# Side-chain changes in an antibody against an Enterobacterales lipoprotein

The target was a lipoprotein from Enterobacterales: MKRTILLVLITASLLLAGCGEKTPKCGSDDAKKLVVDIARKTIEKAMTLDKDVRITVENVRTISHESGLDVYQCAADLTFTKPGLKNSLPITYRVQKTDEGKGLFYINVSGL

The starting antibody Fv, numbered sequentially along each chain, was: VH: QITLKESGPTLVKPTQTLTLTCTFSGFSLAGILVAASWIRQPPGKALEWLASIYMLDMKYYNPSLKSRLTVTKDTSKNQVVLTMTNMDPVDTATYYCARIEHRSLAYWGQGTLVTVSS VL: DIQMTQSPSSLSTSVGDRVTITCRASQDISSYLAWYQQKPGKAPKLLIYDASTLQSGVASRFSGSGSGTDFTFTISSLQPEDVATYFCQQTYSYPYTFGQGTKLEIK

Every effect on binding described here, like every structure, came from computer prediction and not from experiment.

## H:R103N

The first candidate, H:R103N in the heavy chain (H:), probably sank far below the starting template in predicted affinity. In CDR-H3, H:R103 had hydrogen-bonded to target T48 and the backbone of target E44, A46 and M47, while resting against A46 and M47. Asparagine gave no reliable pose, perhaps because it lacked the reach and charge to engage this helix end.

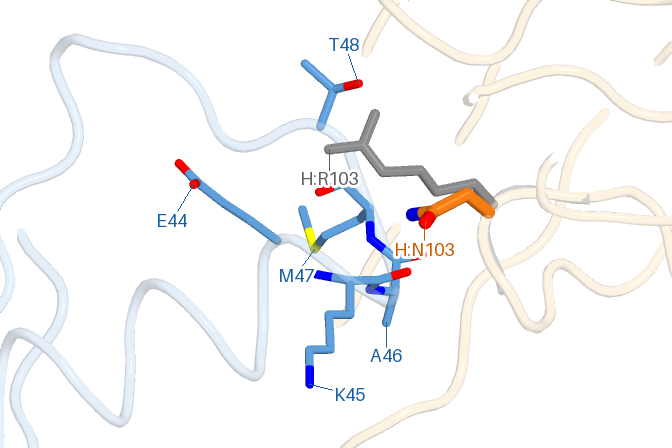
H:R103N laid onto the template's pose near target E44 to T48, with the old side chain gray, the new one orange and target residues blue. In every panel, a dashed line is a polar contact in that particular model; the discussion ignores those that don't recur across predictions.

## H:R103M

As a result of H:R103M, predicted affinity decreased sharply. Methionine offered more length, but again the antibody could not be placed with confidence. Arginine's charged, hydrogen-bonding tip seemed to matter, and it stayed.

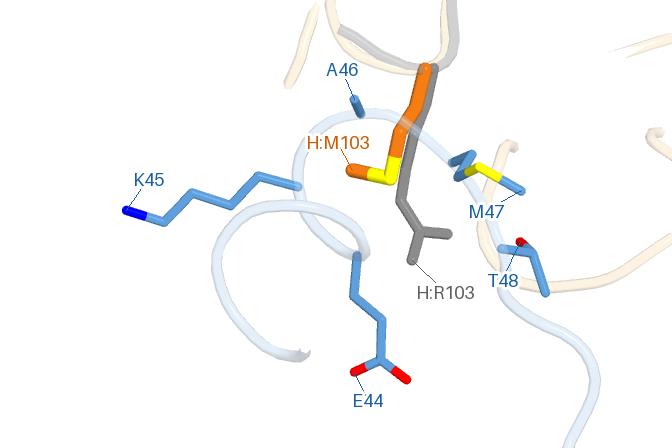
H:R103M laid onto the template's pose beside target E44 to T48.

## L:Y96R

Introducing L:Y96R in the light chain (L:) brought a decline in modelled binding. The CDR-L3 tyrosine had leaned on target T48 and hydrogen-bonded to its side chain and backbone. Arginine found no lasting contact, although H:L33 gained one with target L112. A long, charged residue apparently suited this spot poorly, so the template stood.

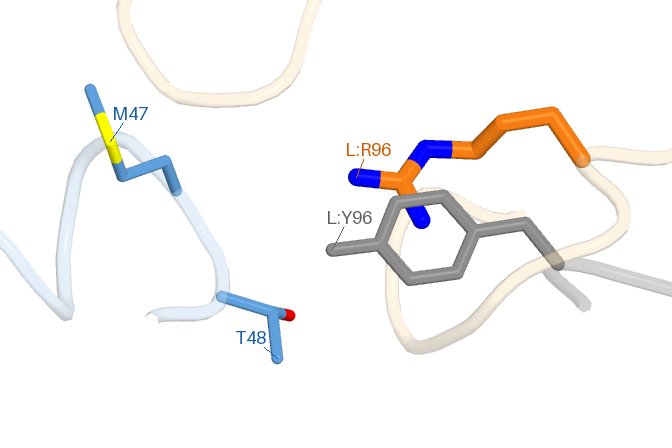
L:Y96R with target M47 and T48.

## H:M58D

Carrying H:M58D, the antibody was expected to bind less readily. The CDR-H2 methionine had touched target L49, whereas aspartate left the pose uncertain. Putting a negative charge beside a leucine was a plausible cost, and the change was dropped.

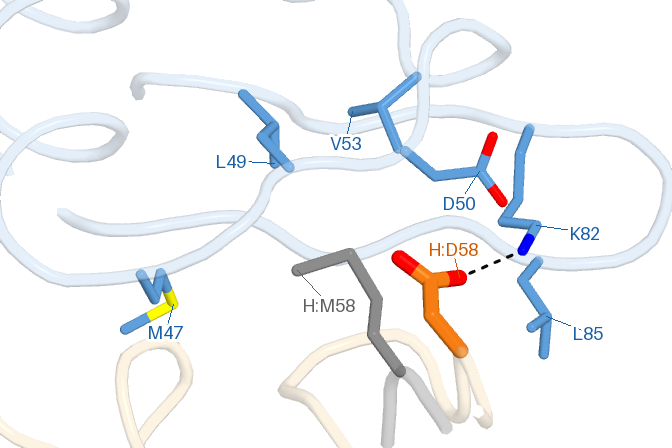
H:M58D among target M47, L49, D50, V53, K82 and L85.

## H:M55L

The H:M55L candidate outperformed the template in predicted binding. Leucine kept this CDR-H2 position against target I43 and F80 and added M47, suggesting that its branched shape fitted the hydrophobic patch better.

Elsewhere, H:L33 reached target L112, and the backbones of H:H102 and L:T91 gained hydrogen bonds to target A46 and T48, respectively. In exchange, H:L56 lost its packing against target F80, H:M58 against L49, and H:R103 against A46. This candidate became the template.

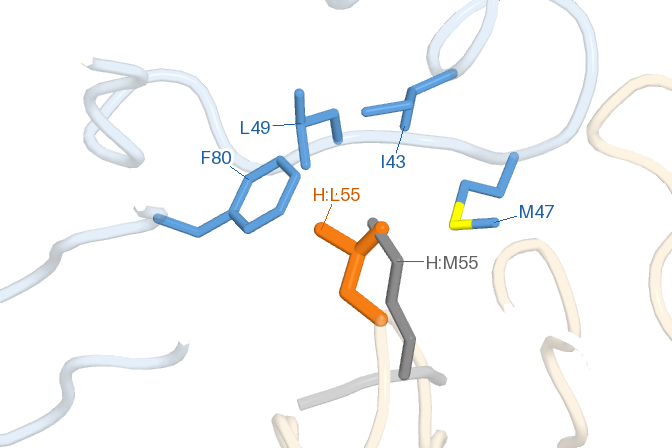
H:M55L with target I43, M47, L49 and F80.

## H:L33I, H:I100M and H:R103Y

With H:L33I, H:I100M and H:R103Y, computed affinity probably fell far below the template's. H:L33 in CDR-H1 had covered target I43, M47 and L112, H:I100 in CDR-H3 had met M47, and H:R103 had held the helix end. No dependable pose remained. The earlier candidates made losing arginine the natural suspect, but the changes could not be separated, and none was kept.

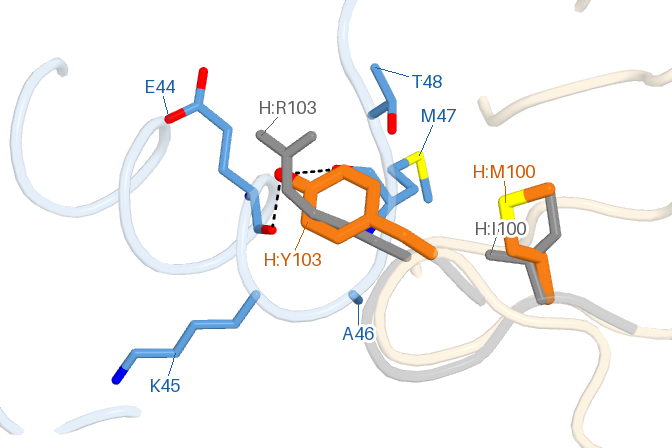
H:R103Y and H:I100M beside target E44 to T48.

## L:T91E

Following L:T91E, predicted affinity decreased. The backbone of this CDR-L3 threonine had hydrogen-bonded to target T48, which glutamate only grazed. H:L56 gained contacts with target F80 and N87, but H:L33 lost target M47, H:M58 lost K82, and H:H102 lost its bond to A46. The larger, charged side chain may have unsettled its neighbours, and threonine stayed.

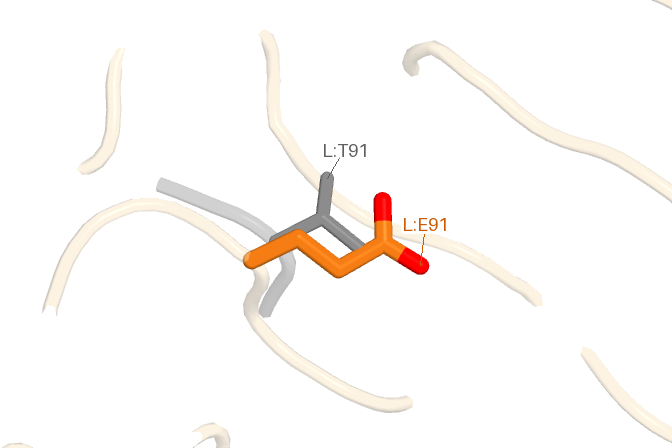
L:T91E, with the template laid onto the new pose and no target residue near enough to draw.

## H:Y54L

Introducing H:Y54L gave a large improvement in modelled binding. Both tyrosine and leucine lay against target M47, so the direct contact did not explain the gain. Nearby in CDR-H2, however, H:L56 now met target F80 and N87 and made a backbone hydrogen bond to N87. Removing the bulky ring perhaps let the loop settle against the target's strands. This became the template.

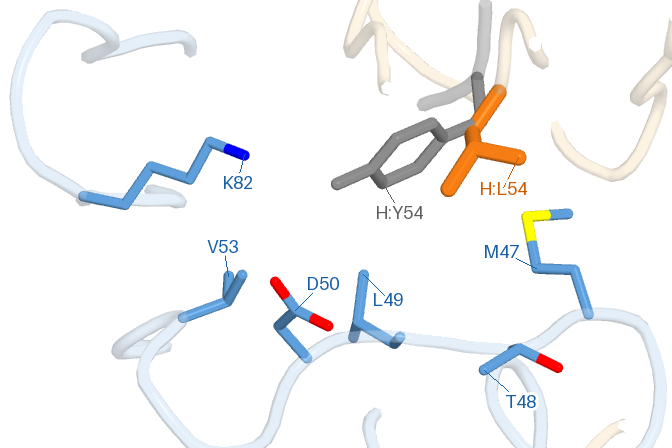
H:Y54L with target M47 to D50, V53 and K82.

## H:I32V

Bearing H:I32V, the antibody was predicted to bind about as before. Valine, one carbon smaller, touched target L89 and L112 from CDR-H1 just as isoleucine had. The extra carbon seemed dispensable, but the template was left unchanged.

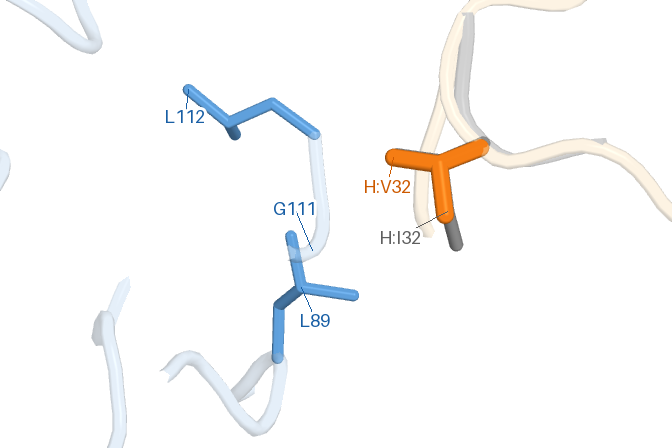
H:I32V beside target L89, G111 and L112.

## H:Y60K, H:R103K and L:Y94G

The candidate with H:Y60K, H:R103K and L:Y94G greatly underperformed the template in computed binding. H:Y60 in CDR-H2 had rested on target D50, L:Y94 in CDR-L3 had touched target T48 and bonded to its backbone, and H:R103 had bonded to target E44 and A46. The new complex had no convincing arrangement. Lysine preserved arginine's charge without its hydrogen-bonding geometry, but two aromatic rings vanished too, so the cause stayed open. All three changes were discarded.

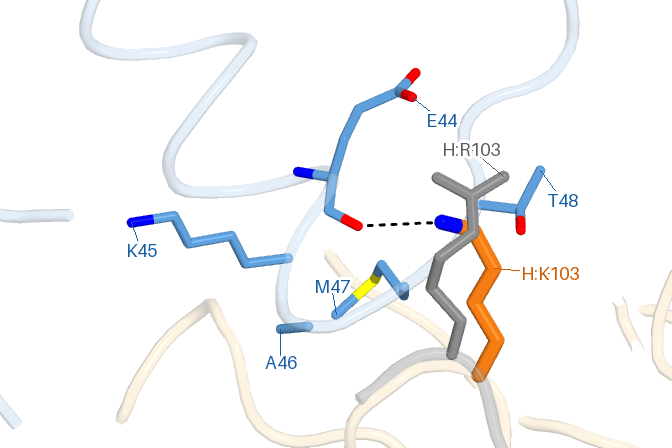
H:R103K near target E44 to T48.

## H:L56F, L:S93R and L:Y94F

With H:L56F, L:S93R and L:Y94F, predicted affinity probably dropped below the template's. H:F56 kept target F80, N87 and L89 and added S88, but lost the backbone bond to N87. L:F94 still touched target T48 but no longer bonded to it. Where L:S93 had brushed T48, arginine put a positive charge near target K51.

Repulsion and lost hydrogen bonds may together have outweighed new contacts from H:L55 to target M47 and from H:Y60 to target D50. The template remained.

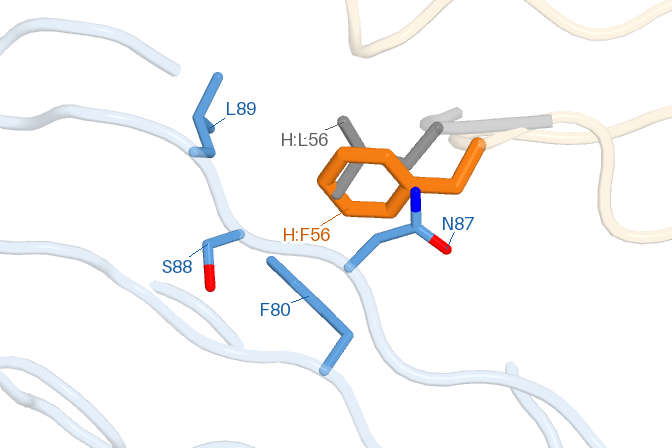
H:L56F with target F80, N87, S88 and L89.

## H:L33V, H:L55V and L:Y94H

As a result of H:L33V, H:L55V and L:Y94H, expected affinity decreased steeply. Between them, the leucines had covered target I43, M47, F80 and L112, while the tyrosine had held T48. The prediction no longer settled on a pose. The valines may have been too short for that patch, though histidine could have contributed, and nothing was carried forward.

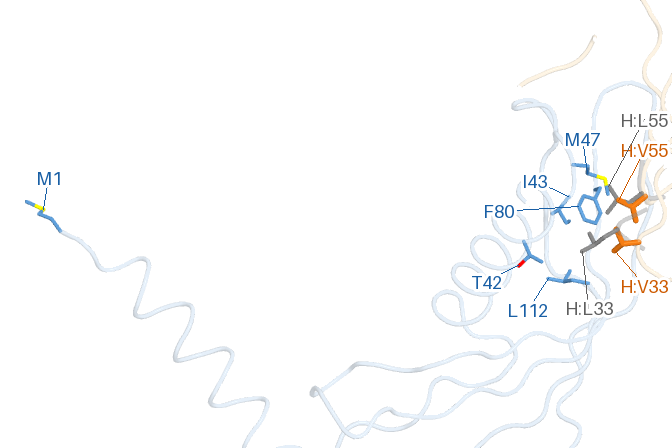
H:L33V and H:L55V with target residues including I43, M47, F80 and L112.

## L:Y96H

Introducing L:Y96H produced no clear shift in predicted binding. Histidine kept a hydrogen bond to target T48 while giving up tyrosine's packing there. The larger ring therefore seemed unnecessary, although the template retained it.

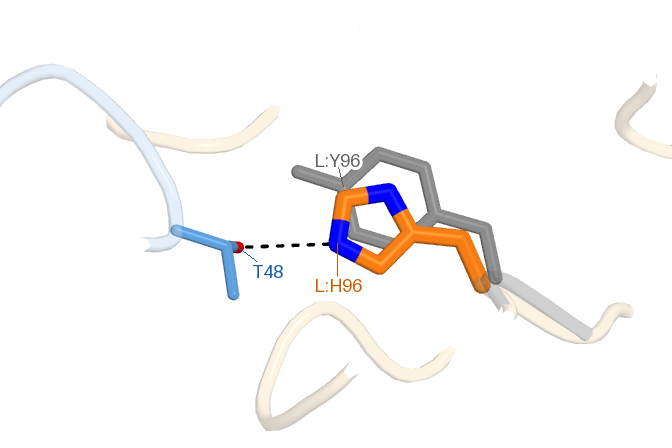
L:Y96H beside target T48.

## H:M58S, H:Y60H and L:Y96W

Given H:M58S, H:Y60H and L:Y96W, the antibody was expected to bind far less readily. H:M58 had nestled among target L49, V53, F80, K82 and L85, and serine traded that for hydrogen bonds to D50 and K82. H:H60 bonded to target D50 instead of lying against it, and L:W96 lost hold of target T48.

The pose moved. H:I32 gained target F80 and N87 and H:L54 gained T48, while H:L33 lost target M47, H:L55 lost I43, and H:L56 lost its bond to N87. New polar contacts apparently could not replace the lost packing, and the changes were set aside.

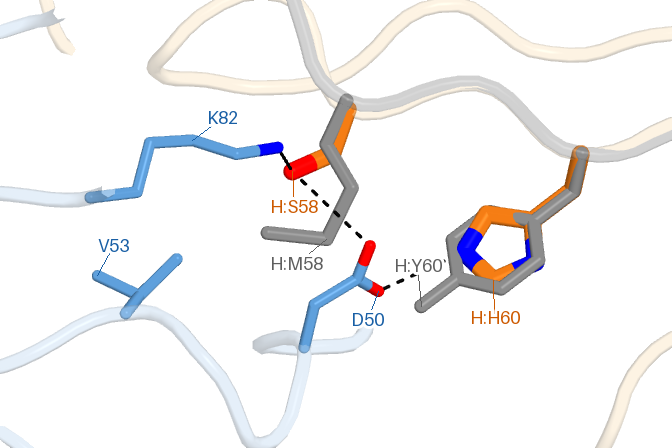
H:M58S and H:Y60H near target D50, V53 and K82, with the template laid onto the new pose.

## H:I32V, H:M58I and L:Y96L

The candidate with H:I32V, H:M58I and L:Y96L outperformed the template in modelled binding. H:V32 kept target L89 and L112. H:I58 kept target L49, V53 and F80 but released K82 and L85, and L:L96 lay against target T48 without a hydrogen bond. Meanwhile, H:Y60 gained a bond to the backbone of target D50, and both touched and bonded to D52.

Since H:I32V alone had been neutral, the gain plausibly involved the other changes, though neither was isolated. All three were kept.

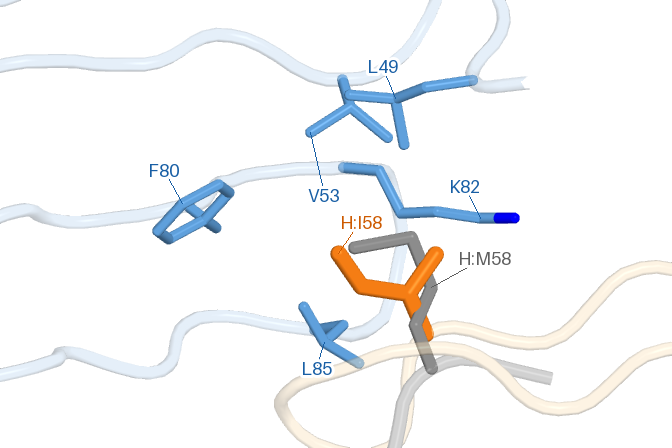
H:M58I among target L49, V53, F80, K82 and L85.

## What this target wanted from a binder

That candidate was the best overall, with predicted binding far above the start: VH: QITLKESGPTLVKPTQTLTLTCTFSGFSLAGVLVAASWIRQPPGKALEWLASILLLDIKYYNPSLKSRLTVTKDTSKNQVVLTMTNMDPVDTATYYCARIEHRSLAYWGQGTLVTVSS VL: DIQMTQSPSSLSTSVGDRVTITCRASQDISSYLAWYQQKPGKAPKLLIYDASTLQSGVASRFSGSGSGTDFTFTISSLQPEDVATYFCQQTYSYPLTFGQGTKLEIK

It carried H:I32V, H:Y54L, H:M55L, H:M58I and L:Y96L, and its interface was modelled with confidence.

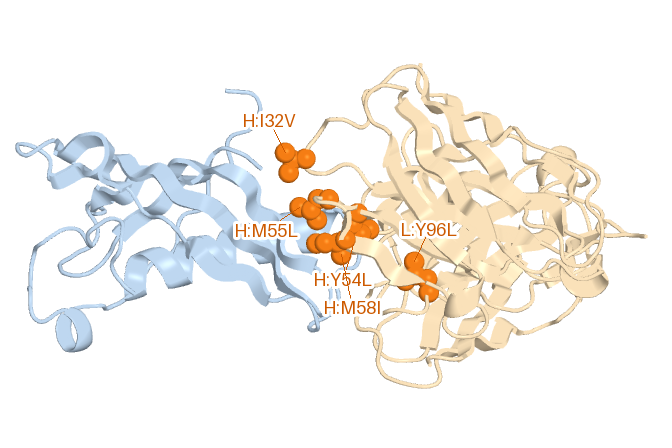
The final complex, with the target pale blue, the binder pale orange and side chains differing from the start as orange spheres.

The predictions favored branched, nonpolar side chains over target I43, M47, L49, V53, F80, L89 and L112. That meant leucine at H:33, H:54, H:55 and H:56, valine or isoleucine at H:32, and a hydrophobic residue such as isoleucine at H:58.

Around that patch, they favored hydrogen bonding from H:R103 to the target's helix end, from H:Y60 to target D50 and D52, and from L:Y94 and the L:T91 backbone to target T48. Position L:96 accepted tyrosine, histidine or, alongside other changes, leucine.

They argued most clearly against replacing H:R103, and also against aspartate at H:58, glutamate at L:91 and arginine at L:96. Less certainly, because the changes came in groups, they disfavored shortening the central leucines, putting tryptophan at L:96 and placing positive charge near target K51.